Scientist: How does a binder grip a helical surface where a run of arginines and lysines borders an acidic patch? That is the problem posed by this HPt domain-containing protein from Maridesulfovibrio.

The target sequence is: MLGESTYIVKIDPDLIDLAPVLMESLNQELDKMMLHIDDANFEKIEELAHSSRGAALTFGFDAYARKLRQLKKTSLDKDVLETIIIFKELRLLLDNVEFI

The starting nanobody, numbered sequentially rather than by an antibody scheme, is: DVQLVESGGGLVQPGGSLRLSCAASGRRFYLMDMGWFRQAPGKEREFVVAIDDDGSTKDAVSLEGRFTISRDNAKNTVYLQINSLRPEDTAVYYCASYLPDTDDISVDESSYNYWGQGTLVTVSS

In silico complex, binder last:
């Protein structure tokens, strides 16, 4: 049962010391995006998703970055229910990261 | 859940063309990668062509570009255009889909979570 929801991230050894800062930044940006659903501010959600995706790709968070691509699409479509589902999926990924 | 229903199969002459449709149900169609697979009698199912949510495509090299996929998100429908039909194209054609977790389009049927029942294409000899 251990690892069934584990998100394995292969991180460049030169970047491992930055992983805690990255994790804090991704979590904070996700929190901001989630707050904007309350105002239906999809434009801001899309903007933050785009920015977070750049950081995620740089550190090898490829699955997280793919989810952010999907979030951008649900935001542009103003699809509230799918946007909320993707927020939960993004959180699940971040909560289960294991660096290798 | 996603349900997929293929249509448009039938009997065609060699050298002809055929357009298959795949109607998708569910809210998530616009997020999904969609693909076509086929299974000829007595053979294993094989990848034909796929399309991602942004319209990028990947096709099986052995099919020489005779198979073109397209999608219409407003109609929740995926199409397969088959040109220059040959007797060896006789097969059951399946529409399939999955929600991707990378930017690469998968050619592996094990990646596809949802499958239609198939539509038969018969090319007369």

Colleague: Every structure and binding outcome here is computed, not measured. Initially, the binder's D33, D52, D53, D54 and D103 pair with the target's basic R53, R66, R69 and K73, while the binder's R27 and R28 meet the acidic patch around D79 and E82.

Scientist: Does Y30S+D52I+T102V improve complementarity with the target?

Colleague: No, predicted binding worsens, and no reliable pose emerges. The binder's Y30 lay against the target's K73, T74 and D77, its D52 paired with R69, and its T102 grazed R66. Losing aromatic packing or a salt bridge could each contribute.

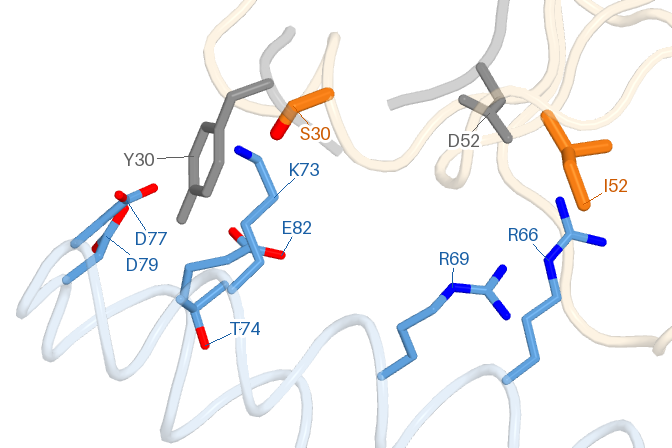
Y30S and D52I near target R69, K73, T74 and D77, with old side chains gray, new ones orange and target residues blue. Here and below, any dashes link polar atoms that lie close in one sampled model; the discussion ignores those that don't recur across predictions.

Scientist: Is Y30S+T102S+V107T deleterious to binding?

Colleague: No, it is predicted to be advantageous and becomes the reference. The binder's S30 only brushes the target's K73, but S102 gains a backbone hydrogen bond with target R66, and D101 gains one with A63. Position 107 makes no lasting contact. These CDR3 bonds may outweigh reduced CDR1 packing, and the tyrosine appears dispensable.

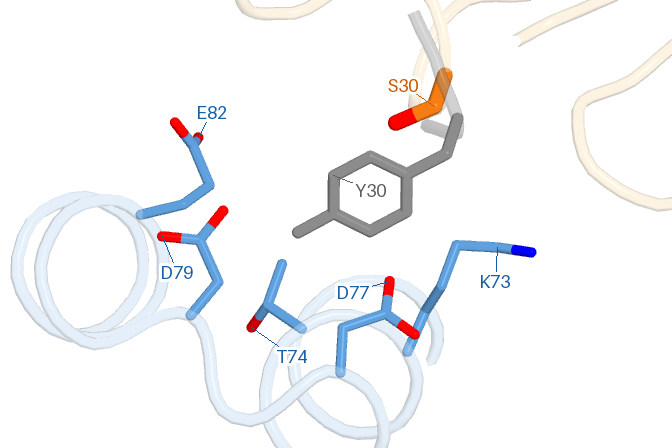
Y30S beside target K73, T74, D77 and D79.

Scientist: Might the D101R+D104E mutant bind more poorly?

Colleague: No, it should bind better, and both swaps carry forward. The contacts don't explain why: binder position 101 keeps its backbone bond to the target's A63, and 104 has no stable partner before or after.

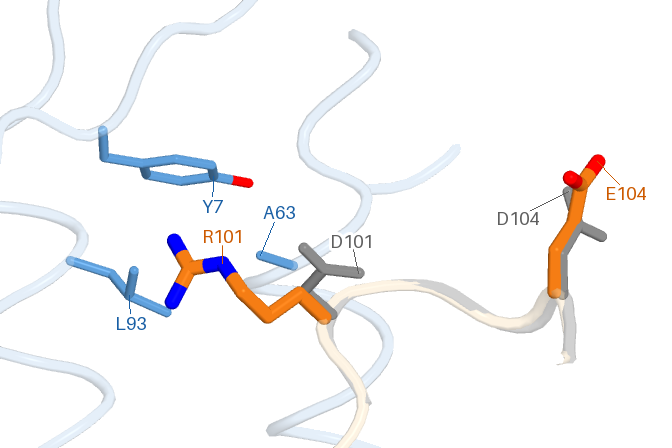
D101R and D104E, shown with target Y7, A63 and L93.

Scientist: Is L99V+D103N an improvement or a regression over the reference?

Colleague: A large predicted regression, without a trustworthy pose. In CDR3, L99 only skimmed the target's Q70, whereas D103 bridged the target's R53 and R69. Asparagine keeps the size but drops the charge, making it the likelier cause.

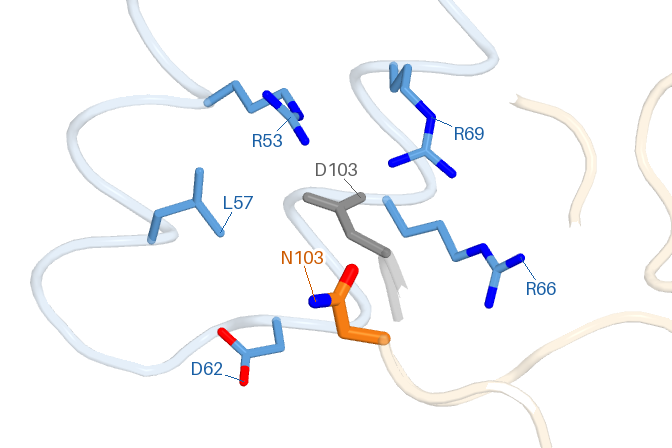
D103N among target R53, R66 and R69.

Scientist: How would D53E+S102G change engagement with the target?

Colleague: It weakens modelled engagement. The binder's E53 still pairs with target R66 and R69, and G102 keeps the backbone bond to R66. However, target K73 loses its bonds to binder positions 53 and 54, and the A63 bond disappears. A longer acid or a more flexible loop may disturb the fit.

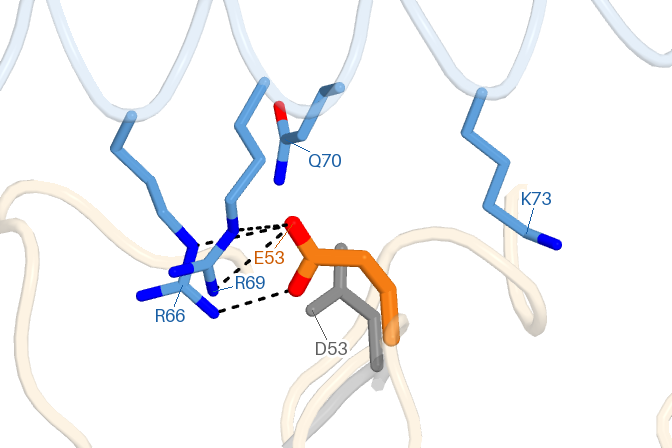
D53E beside target R66, R69 and K73.

Scientist: What happens to binding with D33L+R101L+D103N?

Colleague: It probably deteriorates sharply, and the model finds no convincing placement. The binder's D33 paired with target R66, D103 with R53 and R69, and R101 bonded to A63 through its backbone. Removing two acids plausibly leaves those target arginines poorly compensated.

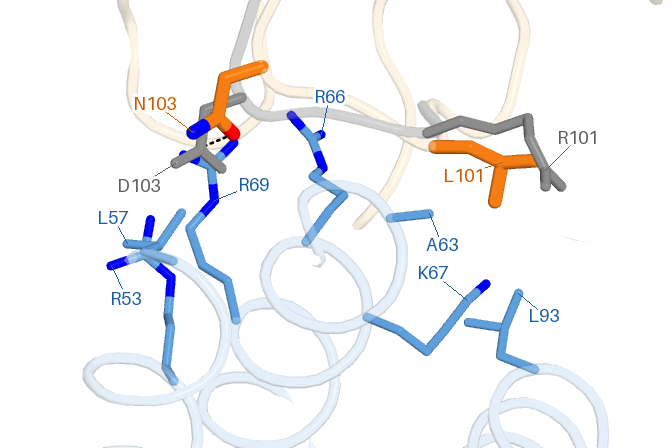
R101L and D103N near target R53, A63, R66 and R69.

Scientist: Does R28S+D53L improve complementarity?

Colleague: No, predicted binding is far worse, with no dependable pose. The binder's R28 paired with the target's E82 and E89, despite lying near positive K67, and its D53 paired with R66 and R69. Neither replacement can form those salt bridges.

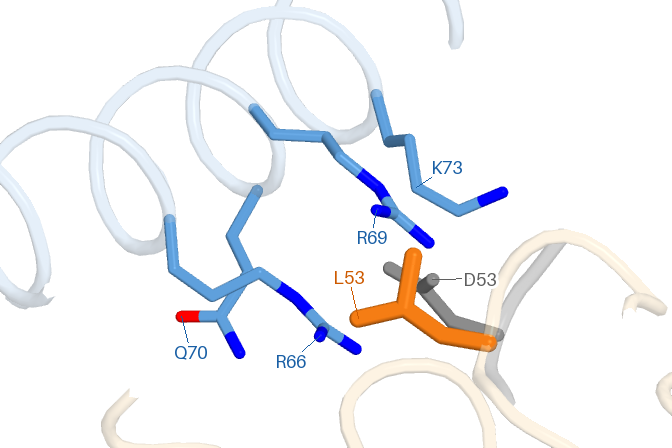
D53L laid onto the earlier design's pose, near target R66, R69 and K73.

Scientist: Is R27Y+R28Y deleterious?

Colleague: Yes, severely so in the prediction, which settles on no clear pose. Both CDR1 arginines paired with the target's E82, and R28 also reached E89. Tyrosines offer bulk and hydrogen bonding, but this acidic patch seems to need positive charge.

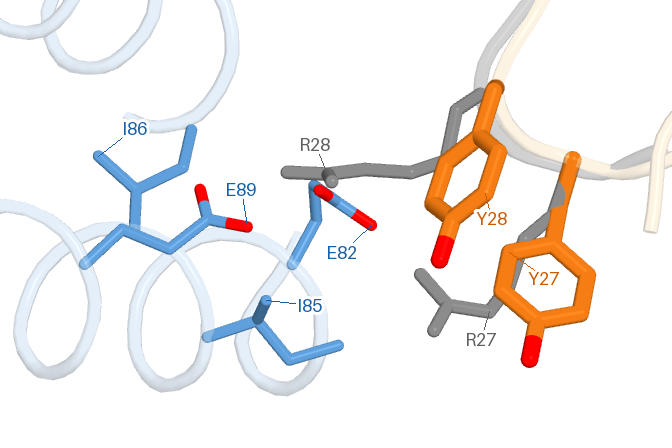
R27Y and R28Y laid onto the earlier design's pose, near target E82, I85 and E89.

Scientist: Might the D52G+R101F mutant bind more poorly?

Colleague: Yes, much poorer binding is expected, and its placement is uncertain. Glycine removes the CDR2 acid that paired with target R69, while phenylalanine replaces the arginine bonded to target A63. Both mutants lacking D52 fare badly, though each carries other swaps.

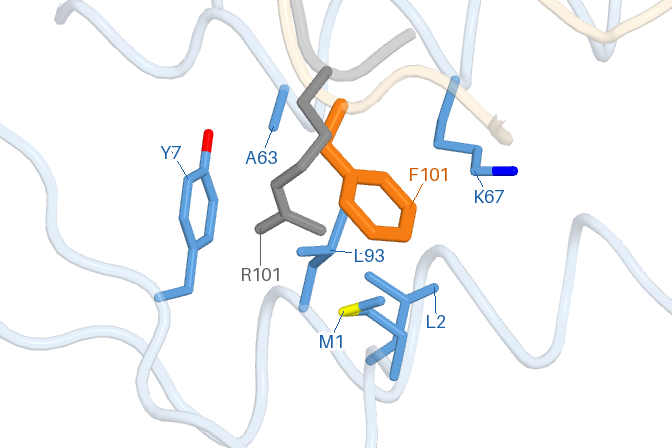
R101F near target Y7, A63, K67 and L93.

Scientist: For binding, is L31F+P100S an improvement or a regression?

Colleague: A large computed regression, with the pose unresolved. The binder's L31 nestled against target Q70 and E82, with a backbone bond to Q70, and P100 rested on R66. Phenylalanine may crowd its site, while serine gives up proline's rigidity and nonpolar surface.

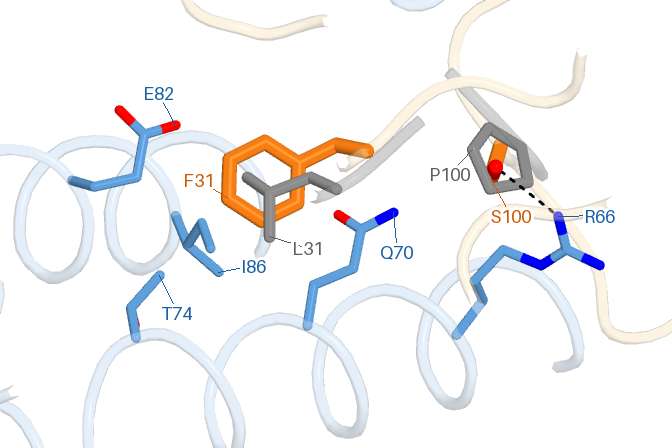
L31F and P100S near target R66, Q70 and E82.

Scientist: How would D53N+S102G change engagement?

Colleague: It greatly weakens predicted engagement. The binder's N53 offers just a hydrogen bond to target R66, replacing salt bridges to R66 and R69. G102 merely grazes target D62 and R66, and binder D54 loses K73. The milder loss with D53E+S102G differs only at 53, which suggests that charge matters there.

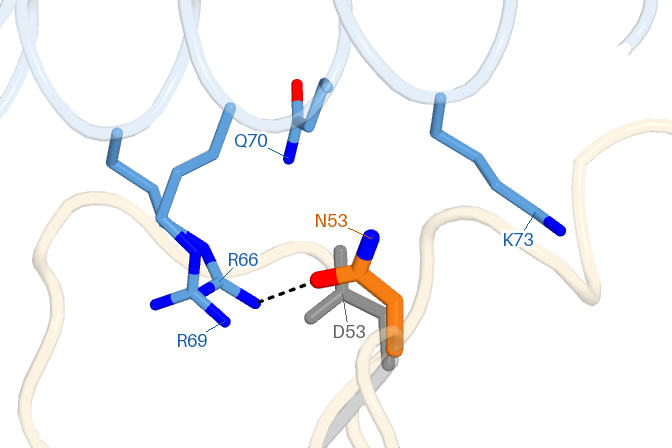
D53N beside target R66, R69 and K73.

Scientist: What happens to binding with R28D+D53W?

Colleague: It probably falls steeply, and no credible pose remains. The binder now has an acid where R28 met the target's E82 and E89, and a bulky neutral ring where D53 met R66 and R69. Repulsion, crowding and lost salt bridges could all contribute.

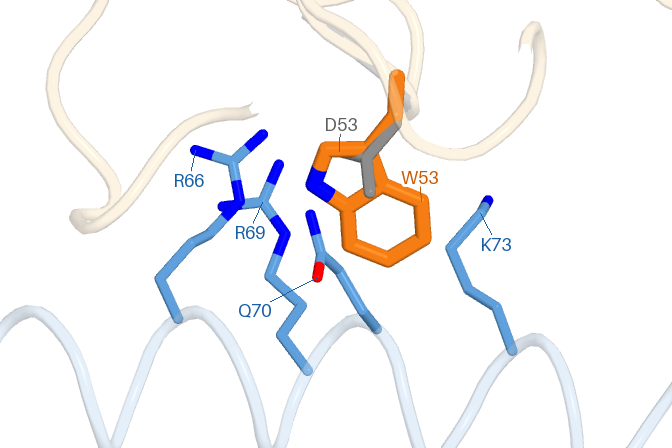
D53W laid onto the earlier design's pose, near target R66, R69 and K73.

Scientist: Does D54Q+R101K improve complementarity?

Colleague: No, predicted binding is about unchanged, so the reference stays. The binder's Q54 rests against target R69 instead of forming salt bridges with R69 and K73, and binder D53 also loses K73. K101 preserves the backbone bond to target A63. The charge at 54 looks less essential than that at 53.

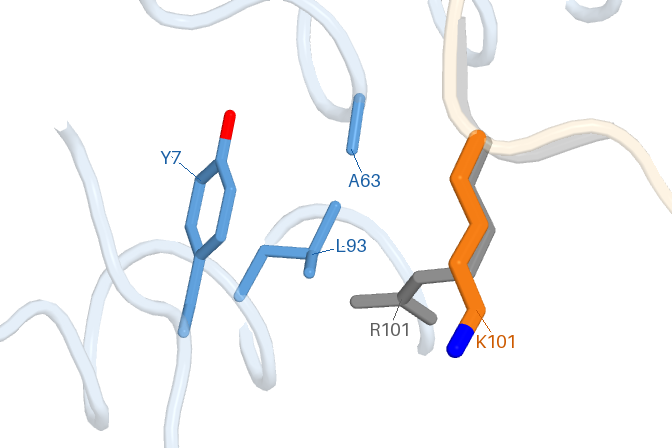
R101K near target Y7, A63 and L93.

Scientist: Is S30R+L99I deleterious?

Colleague: No, it is predicted to help and becomes the reference. Where the binder's S30 only brushed target K73, R30 forms salt bridges with D77 and D79. I99 loses leucine's faint contact with target Q70, and binder D53 loses its backbone bond to K73. The new charge pairs are the likeliest explanation, though neither swap appears alone.

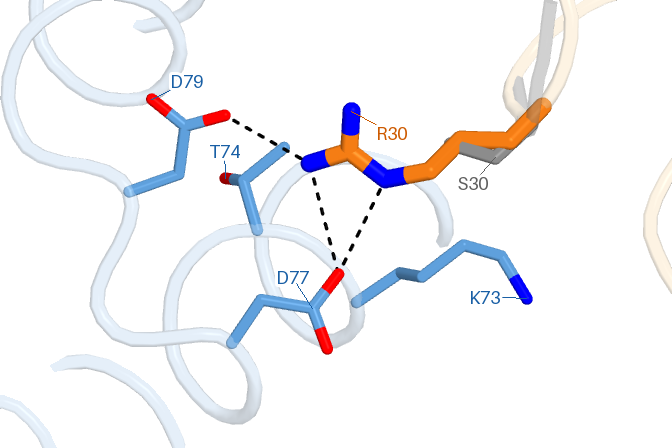
S30R beside target K73, T74, D77 and D79.

Scientist: Might the L31F+D53F mutant bind more poorly?

Colleague: Yes, far poorer binding is expected, with no reliable pose. The binder's L31 fitted against target Q70, T74 and E82, and D53 paired with R66 and R69. Phenylalanine may be too large for the first site and brings no charge to the second.

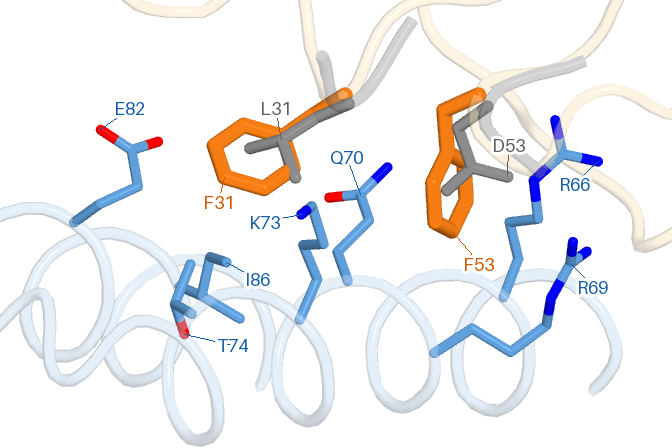
L31F and D53F near target R66, R69, Q70, T74 and E82.

Scientist: Is R27S+R101K an improvement or a regression?

Colleague: A large predicted regression, lacking a convincing pose. The binder's R27 bridged target D79 and E82, while R101 bonded to and leaned on A63. Since R101K was tolerated alongside D54Q, suspicion falls mainly on losing R27.

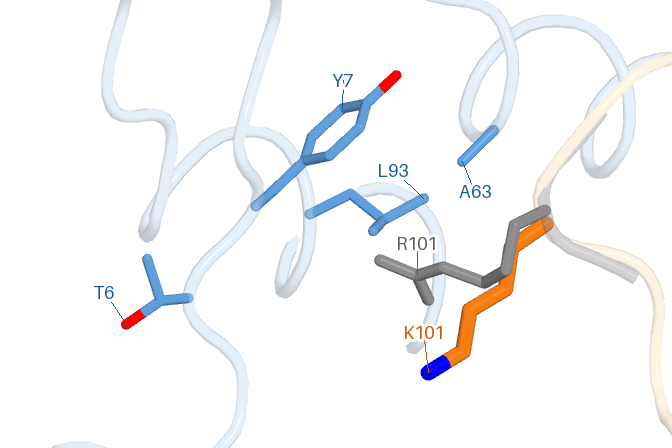
R101K laid onto the earlier design's pose, near target T6, Y7, A63 and L93.

Scientist: How would L31I+P100V change engagement?

Colleague: It weakens modelled engagement drastically, leaving placement uncertain. The binder's L31 lay against target Q70, T74 and E82, and P100 against R66. Both replacements are hydrophobic but branch close to the backbone, so shape or loop conformation may matter more than greasiness.

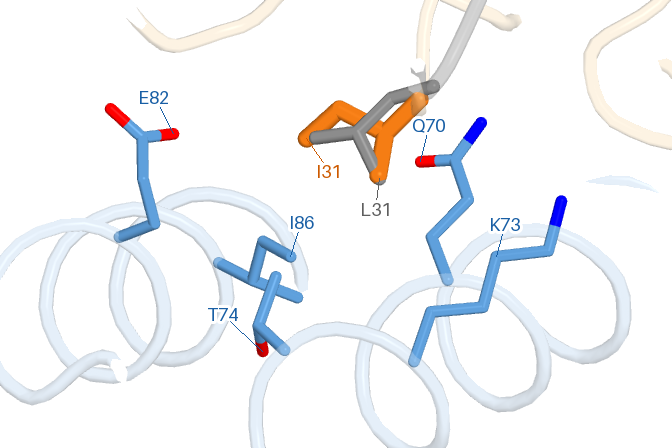
L31I near target Q70, T74 and E82.

Scientist: What happens to binding with D54Q+S102R?

Colleague: It probably deteriorates greatly, with no dependable pose. The binder's D54 paired with target R69 and K73, and S102 had a backbone bond with R66. D54Q was tolerated with R101K, so a long positive side chain beside the target's R66 is the stronger suspect.

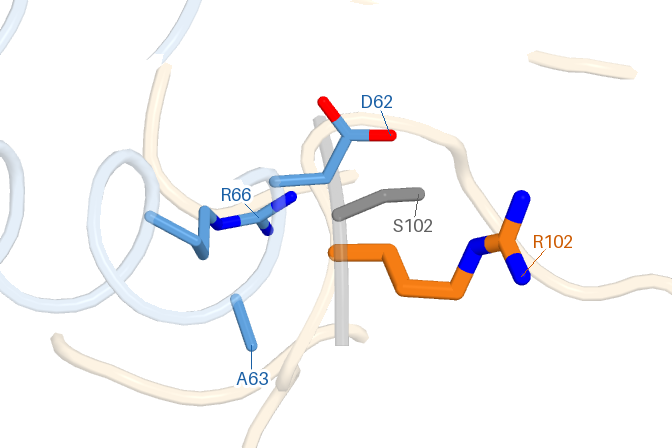
S102R near target D62, A63 and R66.

Scientist: Which design comes out best overall?

Colleague: The reference carrying Y30R+L99I+D101R+T102S+D104E+V107T. It is predicted to bind far better than the start, with moderate confidence in the interface.

Its sequence is: DVQLVESGGGLVQPGGSLRLSCAASGRRFRLMDMGWFRQAPGKEREFVVAIDDDGSTKDAVSLEGRFTISRDNAKNTVYLQINSLRPEDTAVYYCASYIPRSDEISTDESSYNYWGQGTLVTVSS

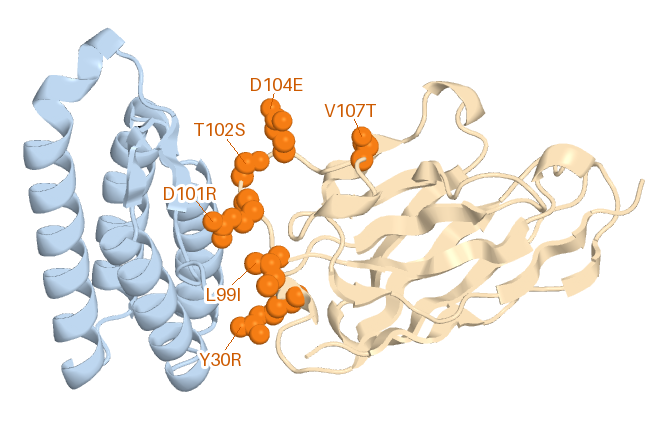
The whole final complex, with the target pale blue, the binder pale orange and side chains that differ from the start as orange spheres.

Scientist: So what does this target want from a binder?

Colleague: The predictions favor matching each charged patch with its opposite. Binder arginines at 27, 28 and 30 cover the target's D77, D79, E82 and E89. Binder aspartates at 33, 52, 53 and 103 meet the target's R53, R66 and R69, with 54 more forgiving. The binder's L31 and P100 supply close packing, while arginine at 101 and serine at 102 accompany backbone bonds to target A63 and R66.

The predictions argue against neutralizing the central acids, removing the CDR1 arginines, reshaping 31 and 100, or putting a bulky positive residue at 102. Because the swaps come in groups, that overall pattern is firmer than the verdict on any single position.